# Designing a minibinder against a Terasakiella STAS domain

The target is a STAS domain-containing protein from Terasakiella.

Target sequence: MILSCLRQGTNVALCIQGNFTFFENPDLSPLAIEIARGGFDRVIMDLKSCHLIDSTGLGLIMQVNALLEENNLRLEIQNAEGQVARMIHVAGFSGLLSDQSAA

Starting binder sequence: MSKLTEELYEKLQEIFVEFLEYILKGDTKKVEKAAKEFLKALDKFKKARDKSDPKTKKKIDRGIKFIEGLFKKYLKEFKRRNKR

Structure prediction before any mutation:
């Protein structure tokens, strides 16, 4: 798994590439805290290049969002497809999905 | 991580996904069955963790924290909504 953090003005994107699972699982808490305190307007998790997610990945999404909510932010999930989109749906995280610019 | 430990994790994941799918469908009988199987698989995975080296044990503990937390959350919410 490759994690990239890309700033886009007052927005920041967390780009997940590869598998978002137990086996390739970095601790995201320090990064999430830093982002939450960084004065950003939007925090986006971009799953376009994410091919597989499991319960560990779902747990990390929930943990990151909980830290952002302490700072009046909400994690926005974009570009989930296939198995990843299905897992987000069955886990009840569909409320974090945001409209892509094509909406 | 040993091959056996990885297989136990993958089995635990399969059961967890089935559990979530049955919750989404509202199939109370299958949710209860999957929950029992999940707890059995989780126990086996925890035992494999206890036999692992400190680095592997730490990695497994993080995975258990997330999957067990999600399991408890969804099972509690399902039971609350399904009156019998």
């Amino acid at each position: 798994m490759i994690l990239s953090c890309l700033r886009q003005g007052t927005n920041v994107a967390l780009c997940i590439q590869g598998n978002f699972t137990f086996f390739e699982n970095p601790d995201l808490s320090p990064l999430a805290i830093e982002i939450a305190r960084g004065g950003f307007d939007r925090v986006i998790m971009d799953l376009k290049s994410c091919h597989l997610i499991d319960s560990t990945g779902l747990g990390l999404i929930m943990q990151v969002n909980a830290l952002l909510e302490e700072n009046n932010l909400r994690l926005e999930i974009q570009n989930a497809e296939g198995q990843v989109a299905r897992m987000i749906h069955v886990a009840g995280f569909s409320g974090l999905l945001s409209d892509q610019s094509a909406a | 991580m040993s091959k056996l430990t990885e297989e136990l994790y993958e089995k635990l994941q399969e059961i967890f996904v089935e559990f979530l799918e049955y919750i989404l469908k509202g199939d109370t009988k299958k949710v209860e069955k999957a929950a029992k199987e999940f707890l059995k698989a989780l126990d086996k995975f925890k035992k494999a963790r206890d036999k692992s080296d400190p680095k592997t044990k730490k990695k497994i503990d993080r995975g258990i924290k997330f999957i067990e937390g999600l399991f408890k959350k969804y099972l509690k919410e399902f039971k609350r909504r399904n009156k019998r």

All structures and binding outcomes here come from computed predictions, and none is measured.

## Step 1

Binder Ile67 rests against target Ser55, binder Tyr74 packs and hydrogen-bonds with target Ala91, and binder Asp43 has no steady contact. What do the mutations D43G, I67T and Y74K do?

Prediction: They are predicted to strengthen binding greatly, and this design becomes the incumbent, the best so far. Thr67 hydrogen-bonds to target Ser55 and Thr56, while Lys74 keeps the bond to Ala91's backbone. A small hydroxyl side chain plausibly suits this polar spot, though no mutation is isolated.

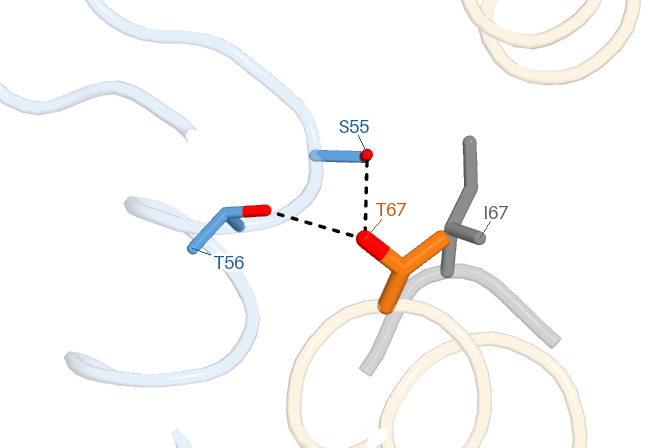
Binder mutation I67T beside target Ser55 and Thr56, with the old side chain gray, the new one orange and target residues blue. These views use one predicted model apiece and draw its polar contacts as dashes; the text goes by what most predictions agree on, which may be fewer bonds.

## Step 2

Binder Phe16 touches target Ser55, binder Leu20 meets target Val90 and Ala91, and binder Lys59 packs and hydrogen-bonds with target Phe23. How do F16Y, L20K and K59R fare?

Prediction: The variant is expected to be a far weaker binder and is dropped. No reliable bound arrangement emerges. Placing lysine's charge against a nonpolar patch is one possible cause.

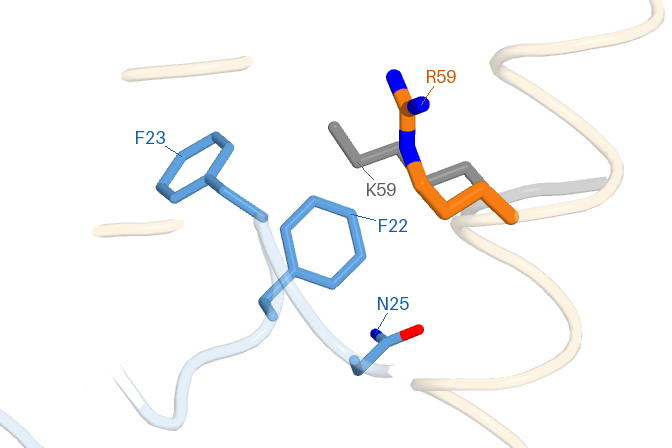
K59R, overlaid on the earlier design's pose, near target Phe22, Phe23 and Asn25.

## Step 3

Binder Thr67 hydrogen-bonds to target Ser55 and Thr56. What follows from T67Y alone?

Prediction: This mutation is predicted to weaken binding severely, so threonine stays. The binder cannot be placed with confidence. Tyrosine also carries a hydroxyl, but its ring is probably too large for a space that accommodates threonine or isoleucine.

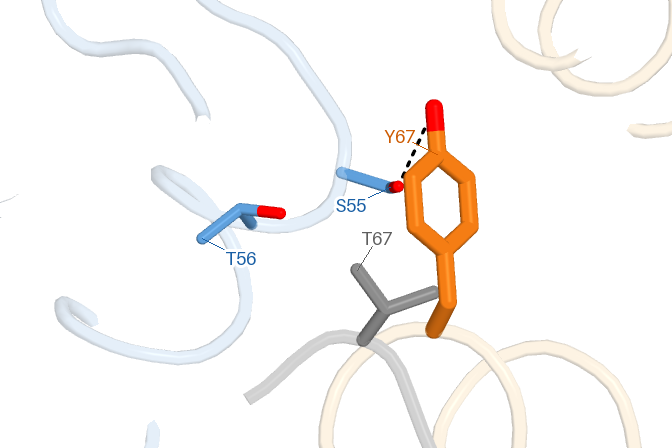
T67Y with target Ser55 and Thr56.

## Step 4

Binder Gln13 lies against target Asp54 and hydrogen-bonds to target Ser55, while binder Thr5 and Lys55 make no lasting contact. What about T5V, Q13D and K55A?

Prediction: Expected binding is about the same, and the incumbent stands. Asp13 preserves the bonds to Ser55 but brings a like charge near Asp54. New contacts from binder Tyr9 to target Asp54 and Thr56 may offset the repulsion.

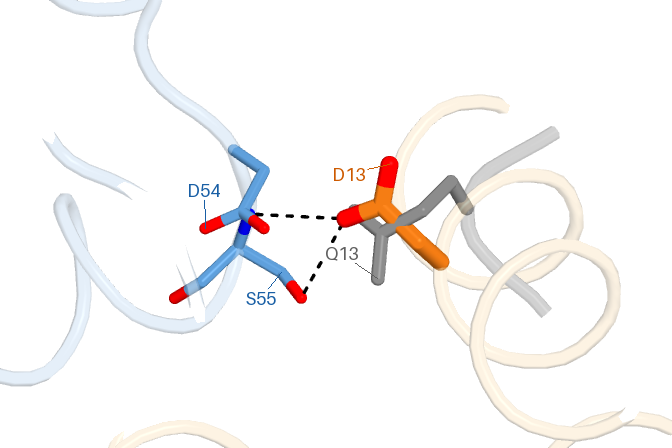
Q13D beside target Asp54 and Ser55.

## Step 5

Binder Lys59 contacts target Phe23, and the backbone of binder Gly63 bonds to target Thr56. Binder Phe66 covers target Thr56, Gly59, Leu60 and Gln63. What do K59Q, G63S and F66A bring?

Prediction: The design is expected to be a stronger binder and becomes the incumbent. Gln59 and Ser63 both pack against target Phe22, with Gln59 bonding to its backbone and Ser63 to Thr56. Ala66 keeps the old contacts except Gln63. Compact and polar residues may seat this helix better, although the credit cannot be divided.

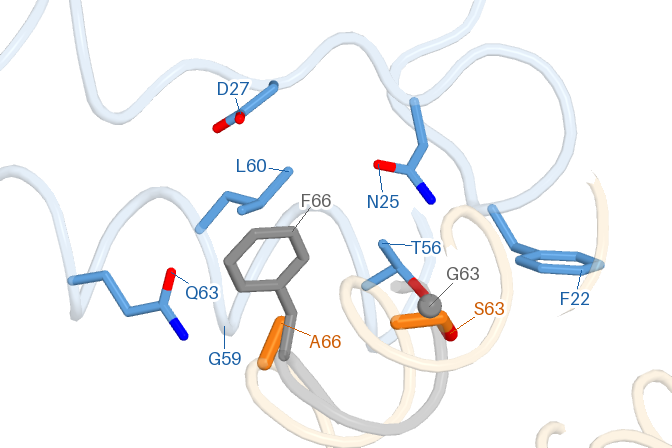
F66A and G63S among target Phe22, Asn25, Asp27, Thr56, Gly59, Leu60 and Gln63.

## Step 6

Binder Tyr9 touches target Phe22 and Phe23 and hydrogen-bonds to target Asp54 and Thr56. Binder Gln59 and Lys74 bond to the target backbone at Phe22 and Ala91, respectively. How do Y9N, Q59Y and K74F compare?

Prediction: Together they are predicted to weaken binding and are set aside. Asn9 loses tyrosine's hydrogen bonds, and Tyr59 bonds to target Phe23 and Glu24 instead of Phe22. Phe74 trades its bond for broad packing around target Val90 and Ala91. The lost polar contacts may outweigh that packing.

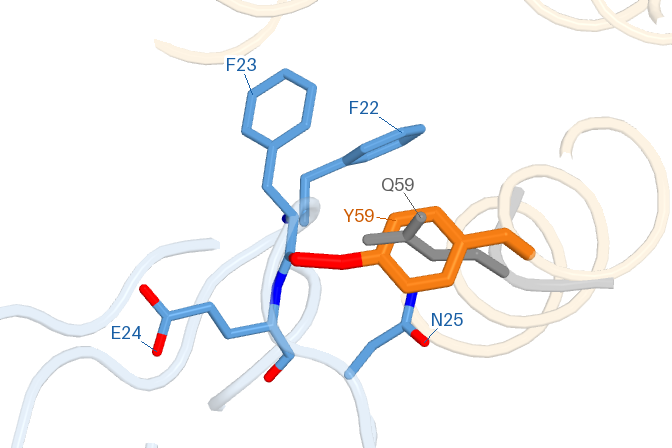
Q59Y near target Phe22, Phe23, Glu24 and Asn25.

## Step 7

Binder Leu20 meets target Val90 and Ala91, and binder Gln59 engages target Phe22 and Asn25. Binder Leu70 sits against target Leu58, Gly59, Met62 and Phe93. What happens with L20P, Q59K and L70F?

Prediction: A much weaker binder is expected, and the incumbent remains. Pro20 loses Ala91, Lys59 has no steady partner, and Phe70 additionally reaches target Ser55 and Ala91. Proline may distort the first helix, but any of these mutations could contribute.

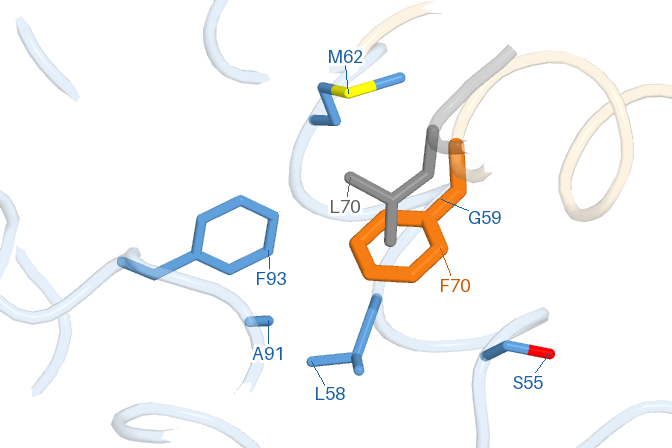
L70F among target Ser55, Leu58, Gly59, Met62, Ala91 and Phe93.

## Step 8

Binder Glu6 leans on target Phe23. What does reversing its charge with E6K do?

Prediction: Predicted binding hardly moves, so Glu6 stays. Lysine touches the same ring, suggesting that the contact relies on the side chain's carbon stem more than its charge.

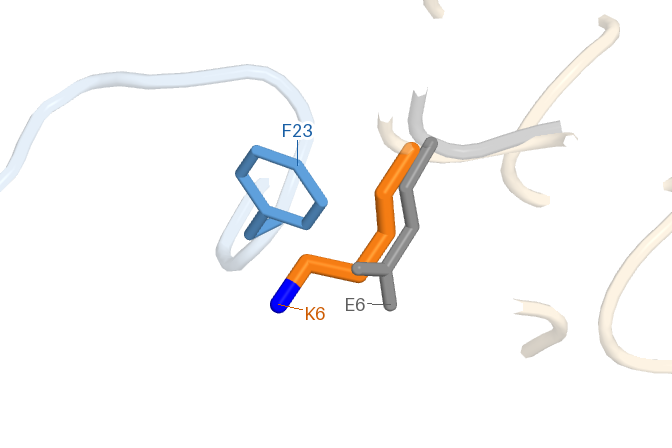
E6K beside target Phe23.

## Step 9

Binder Glu6 touches target Phe23, binder Lys65 grazes target Gln63, and binder Leu70 nestles by target Leu58, Gly59, Met62 and Phe93. What is the effect of E6L, K65H and L70F?

Prediction: The combination is predicted to weaken binding and is not kept. Leu6 and His65 repeat the old contacts, whereas Phe70 gains target Ala91 but leaves Leu58 and Gly59. A poorly fitting ring is a plausible explanation.

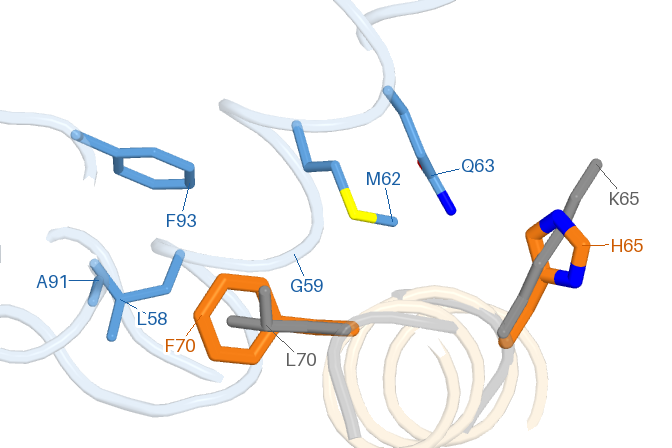
L70F and K65H near target Leu58, Gly59, Met62, Gln63, Ala91 and Phe93.

## Step 10

Binder Tyr9 and Ser63 each touch target Phe22 and bond to target Thr56, while binder Leu20 spans target Val90 and Ala91. Where do Y9W, L20V and S63A lead?

Prediction: This variant is expected to be a weaker binder, leaving the incumbent in place. Trp9 bonds to target Asp54, but neither it nor Ala63 bonds to Thr56. Trp9 also loses target Phe23, and Val20 falls short of Ala91. Missing hydroxyls and reduced packing may both matter.

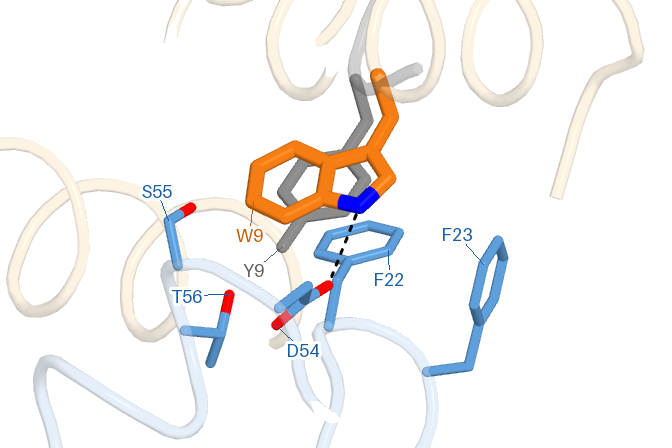
Y9W with target Phe22, Phe23, Asp54, Ser55 and Thr56.

## Step 11

Binder Glu21 forms a salt bridge with target Arg86, binder Ala66 faces target Thr56, Gly59 and Leu60, and binder Gly69 skims target Met62. How do E21Q, A66L and G69S perform?

Prediction: Binding is predicted to stay roughly level, and none is adopted. The salt bridge disappears, Leu66 exchanges Thr56 for target Gln63, and Ser69 remains peripheral. Position 66 apparently has room for more than alanine.

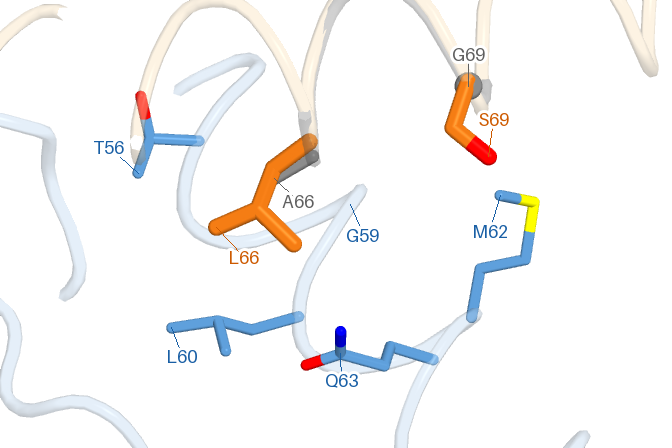
A66L and G69S near target Thr56, Gly59, Leu60, Met62 and Gln63.

## Step 12

Binder Leu20 contacts target Val90 and Ala91, binder Ala66 meets target Thr56, Gly59 and Leu60, and binder Lys73 rests on target Met62. What comes of L20Y, A66V and K73L?

Prediction: They are predicted to weaken binding sharply and are discarded. Tyr20 keeps the same partners, Val66 loses Leu60, and Leu73 only brushes Met62. These modest shifts do not explain so large a drop, though tyrosine's bulk or valine's branching near the backbone could interfere.

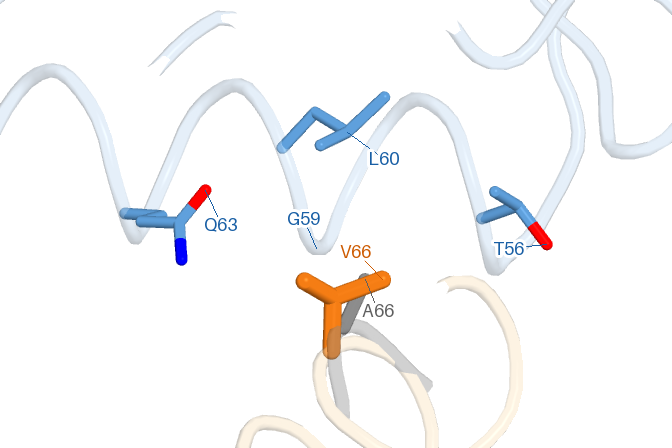
A66V with target Thr56, Gly59, Leu60 and Gln63.

## Step 13

Binder Arg62 bonds to target Asn25 and lies along target Asp27. Binder Ser63 bonds to target Thr56, and binder Lys65 grazes target Gln63. What do R62H, S63L and K65R change?

Prediction: The result is expected to be a far weaker binder, so the incumbent holds. His62 and Leu63 still touch the target but lose their hydrogen bonds, as does binder Gln59, while Arg65 stays marginal. This polar network probably needs arginine's reach, serine's small hydroxyl, or both.

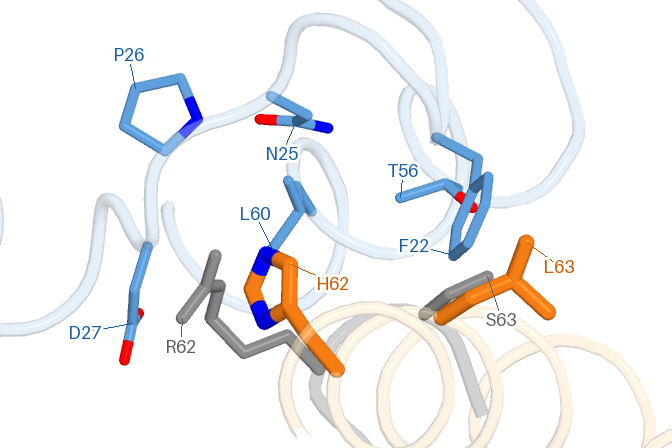
R62H and S63L among target Phe22, Asn25, Pro26, Asp27, Thr56 and Leu60.

## Step 14

Binder Glu21 pairs with target Arg86. What does E21Q do by itself?

Prediction: Expected binding is essentially unchanged, and Glu21 is retained. Gln21 gives up the salt bridge and just brushes target Val90. As step 11 also suggests, this charge pair seems to contribute little.

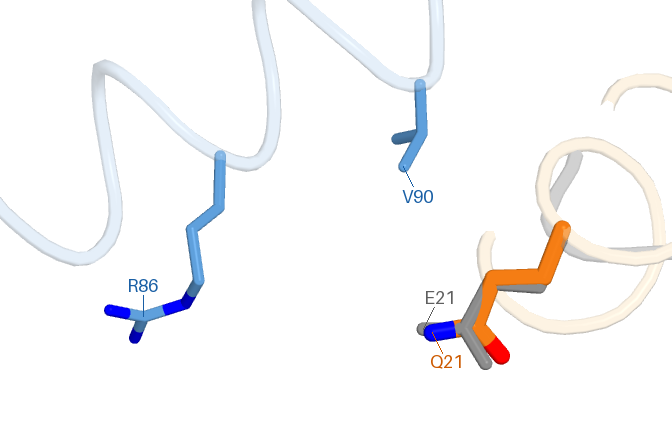
E21Q near target Arg86 and Val90.

## Step 15

Binder Lys73 lies against target Met62. How does K73T fare?

Prediction: It makes little difference to predicted binding and is not carried forward. Threonine still meets Met62, so lysine's length and charge appear dispensable here.

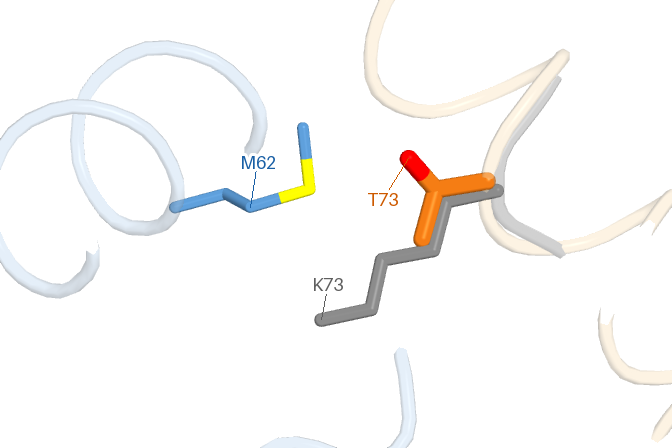
K73T beside target Met62.

## Step 16

Binder Phe16 presses on target Ser55. What is the effect of F16L?

Prediction: This mutation is predicted to strengthen binding, giving a new incumbent. Leu16 keeps the contact. Binder Gln13 gains a backbone hydrogen bond to Ser55 as binder Thr67 loses its bond there, and binder Glu21 packs against target Val90. The smaller side chain may let the first helix settle more comfortably.

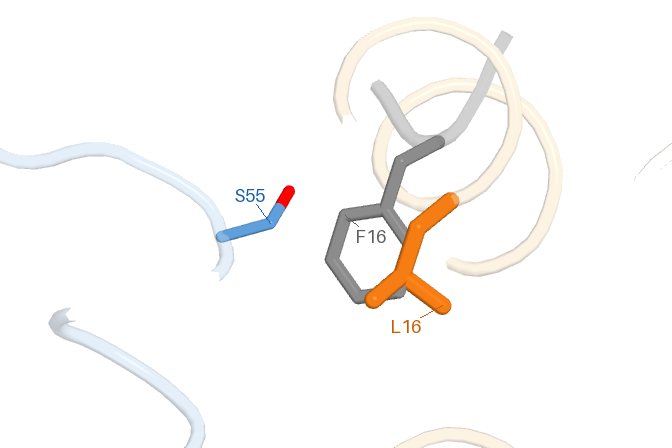
F16L beside target Ser55.

## Step 17

Binder Leu70 fits against target Leu58, Gly59, Met62 and Phe93. What does L70F do alone?

Prediction: A far weaker binder is expected, so leucine stays. Phe70 keeps those partners and adds target Ala91, but binder Gln13 loses its new backbone bond to target Ser55. The ring may crowd the site and shift the binder, which would also fit steps 7 and 9.

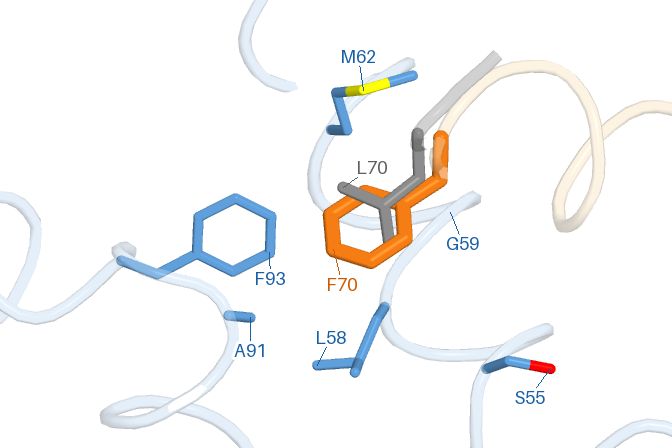
L70F with target Ser55, Leu58, Gly59, Met62, Ala91 and Phe93.

## What this target wants

The best design comes from step 16 and carries F16L, D43G, K59Q, G63S, F66A, I67T and Y74K. It is expected to be a far stronger binder than the starting design, with a confidently modelled interface.

Final binder sequence: MSKLTEELYEKLQEILVEFLEYILKGDTKKVEKAAKEFLKALGKFKKARDKSDPKTKKQIDRSIKATEGLFKKKLKEFKRRNKR

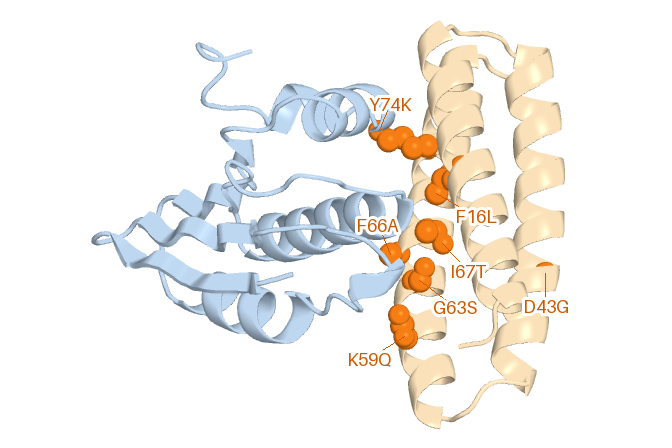
The final complex, with the target pale blue, the binder pale orange and side chains that differ from the start as orange spheres.

The predictions favor moderately sized side chains against the target's helices. Binder Leu16 and Thr67 suit target Ser55, and binder Leu70 suits the nonpolar patch of target Leu58, Met62 and Phe93. Binder Leu20 covers target Val90 and Ala91, and every replacement tried there comes with weaker predicted binding, though always alongside other mutations.

Around target Phe22, Asn25, Asp27 and Asp54 through Thr56, the predictions favor residues that both pack and hydrogen-bond: binder Tyr9, Gln13, Gln59, Arg62 and Ser63. Evidence for these comes from grouped mutations, so their individual worth is uncertain. Binder positions 6, 21 and 73 tolerate the single changes tried.

The predictions argue most clearly against large rings at binder positions 16, 67 and 70, and more tentatively against stripping hydrogen bonds from positions 9, 59, 62 and 63. On this surface, a side chain that touches more of the target can still give a weaker predicted binder.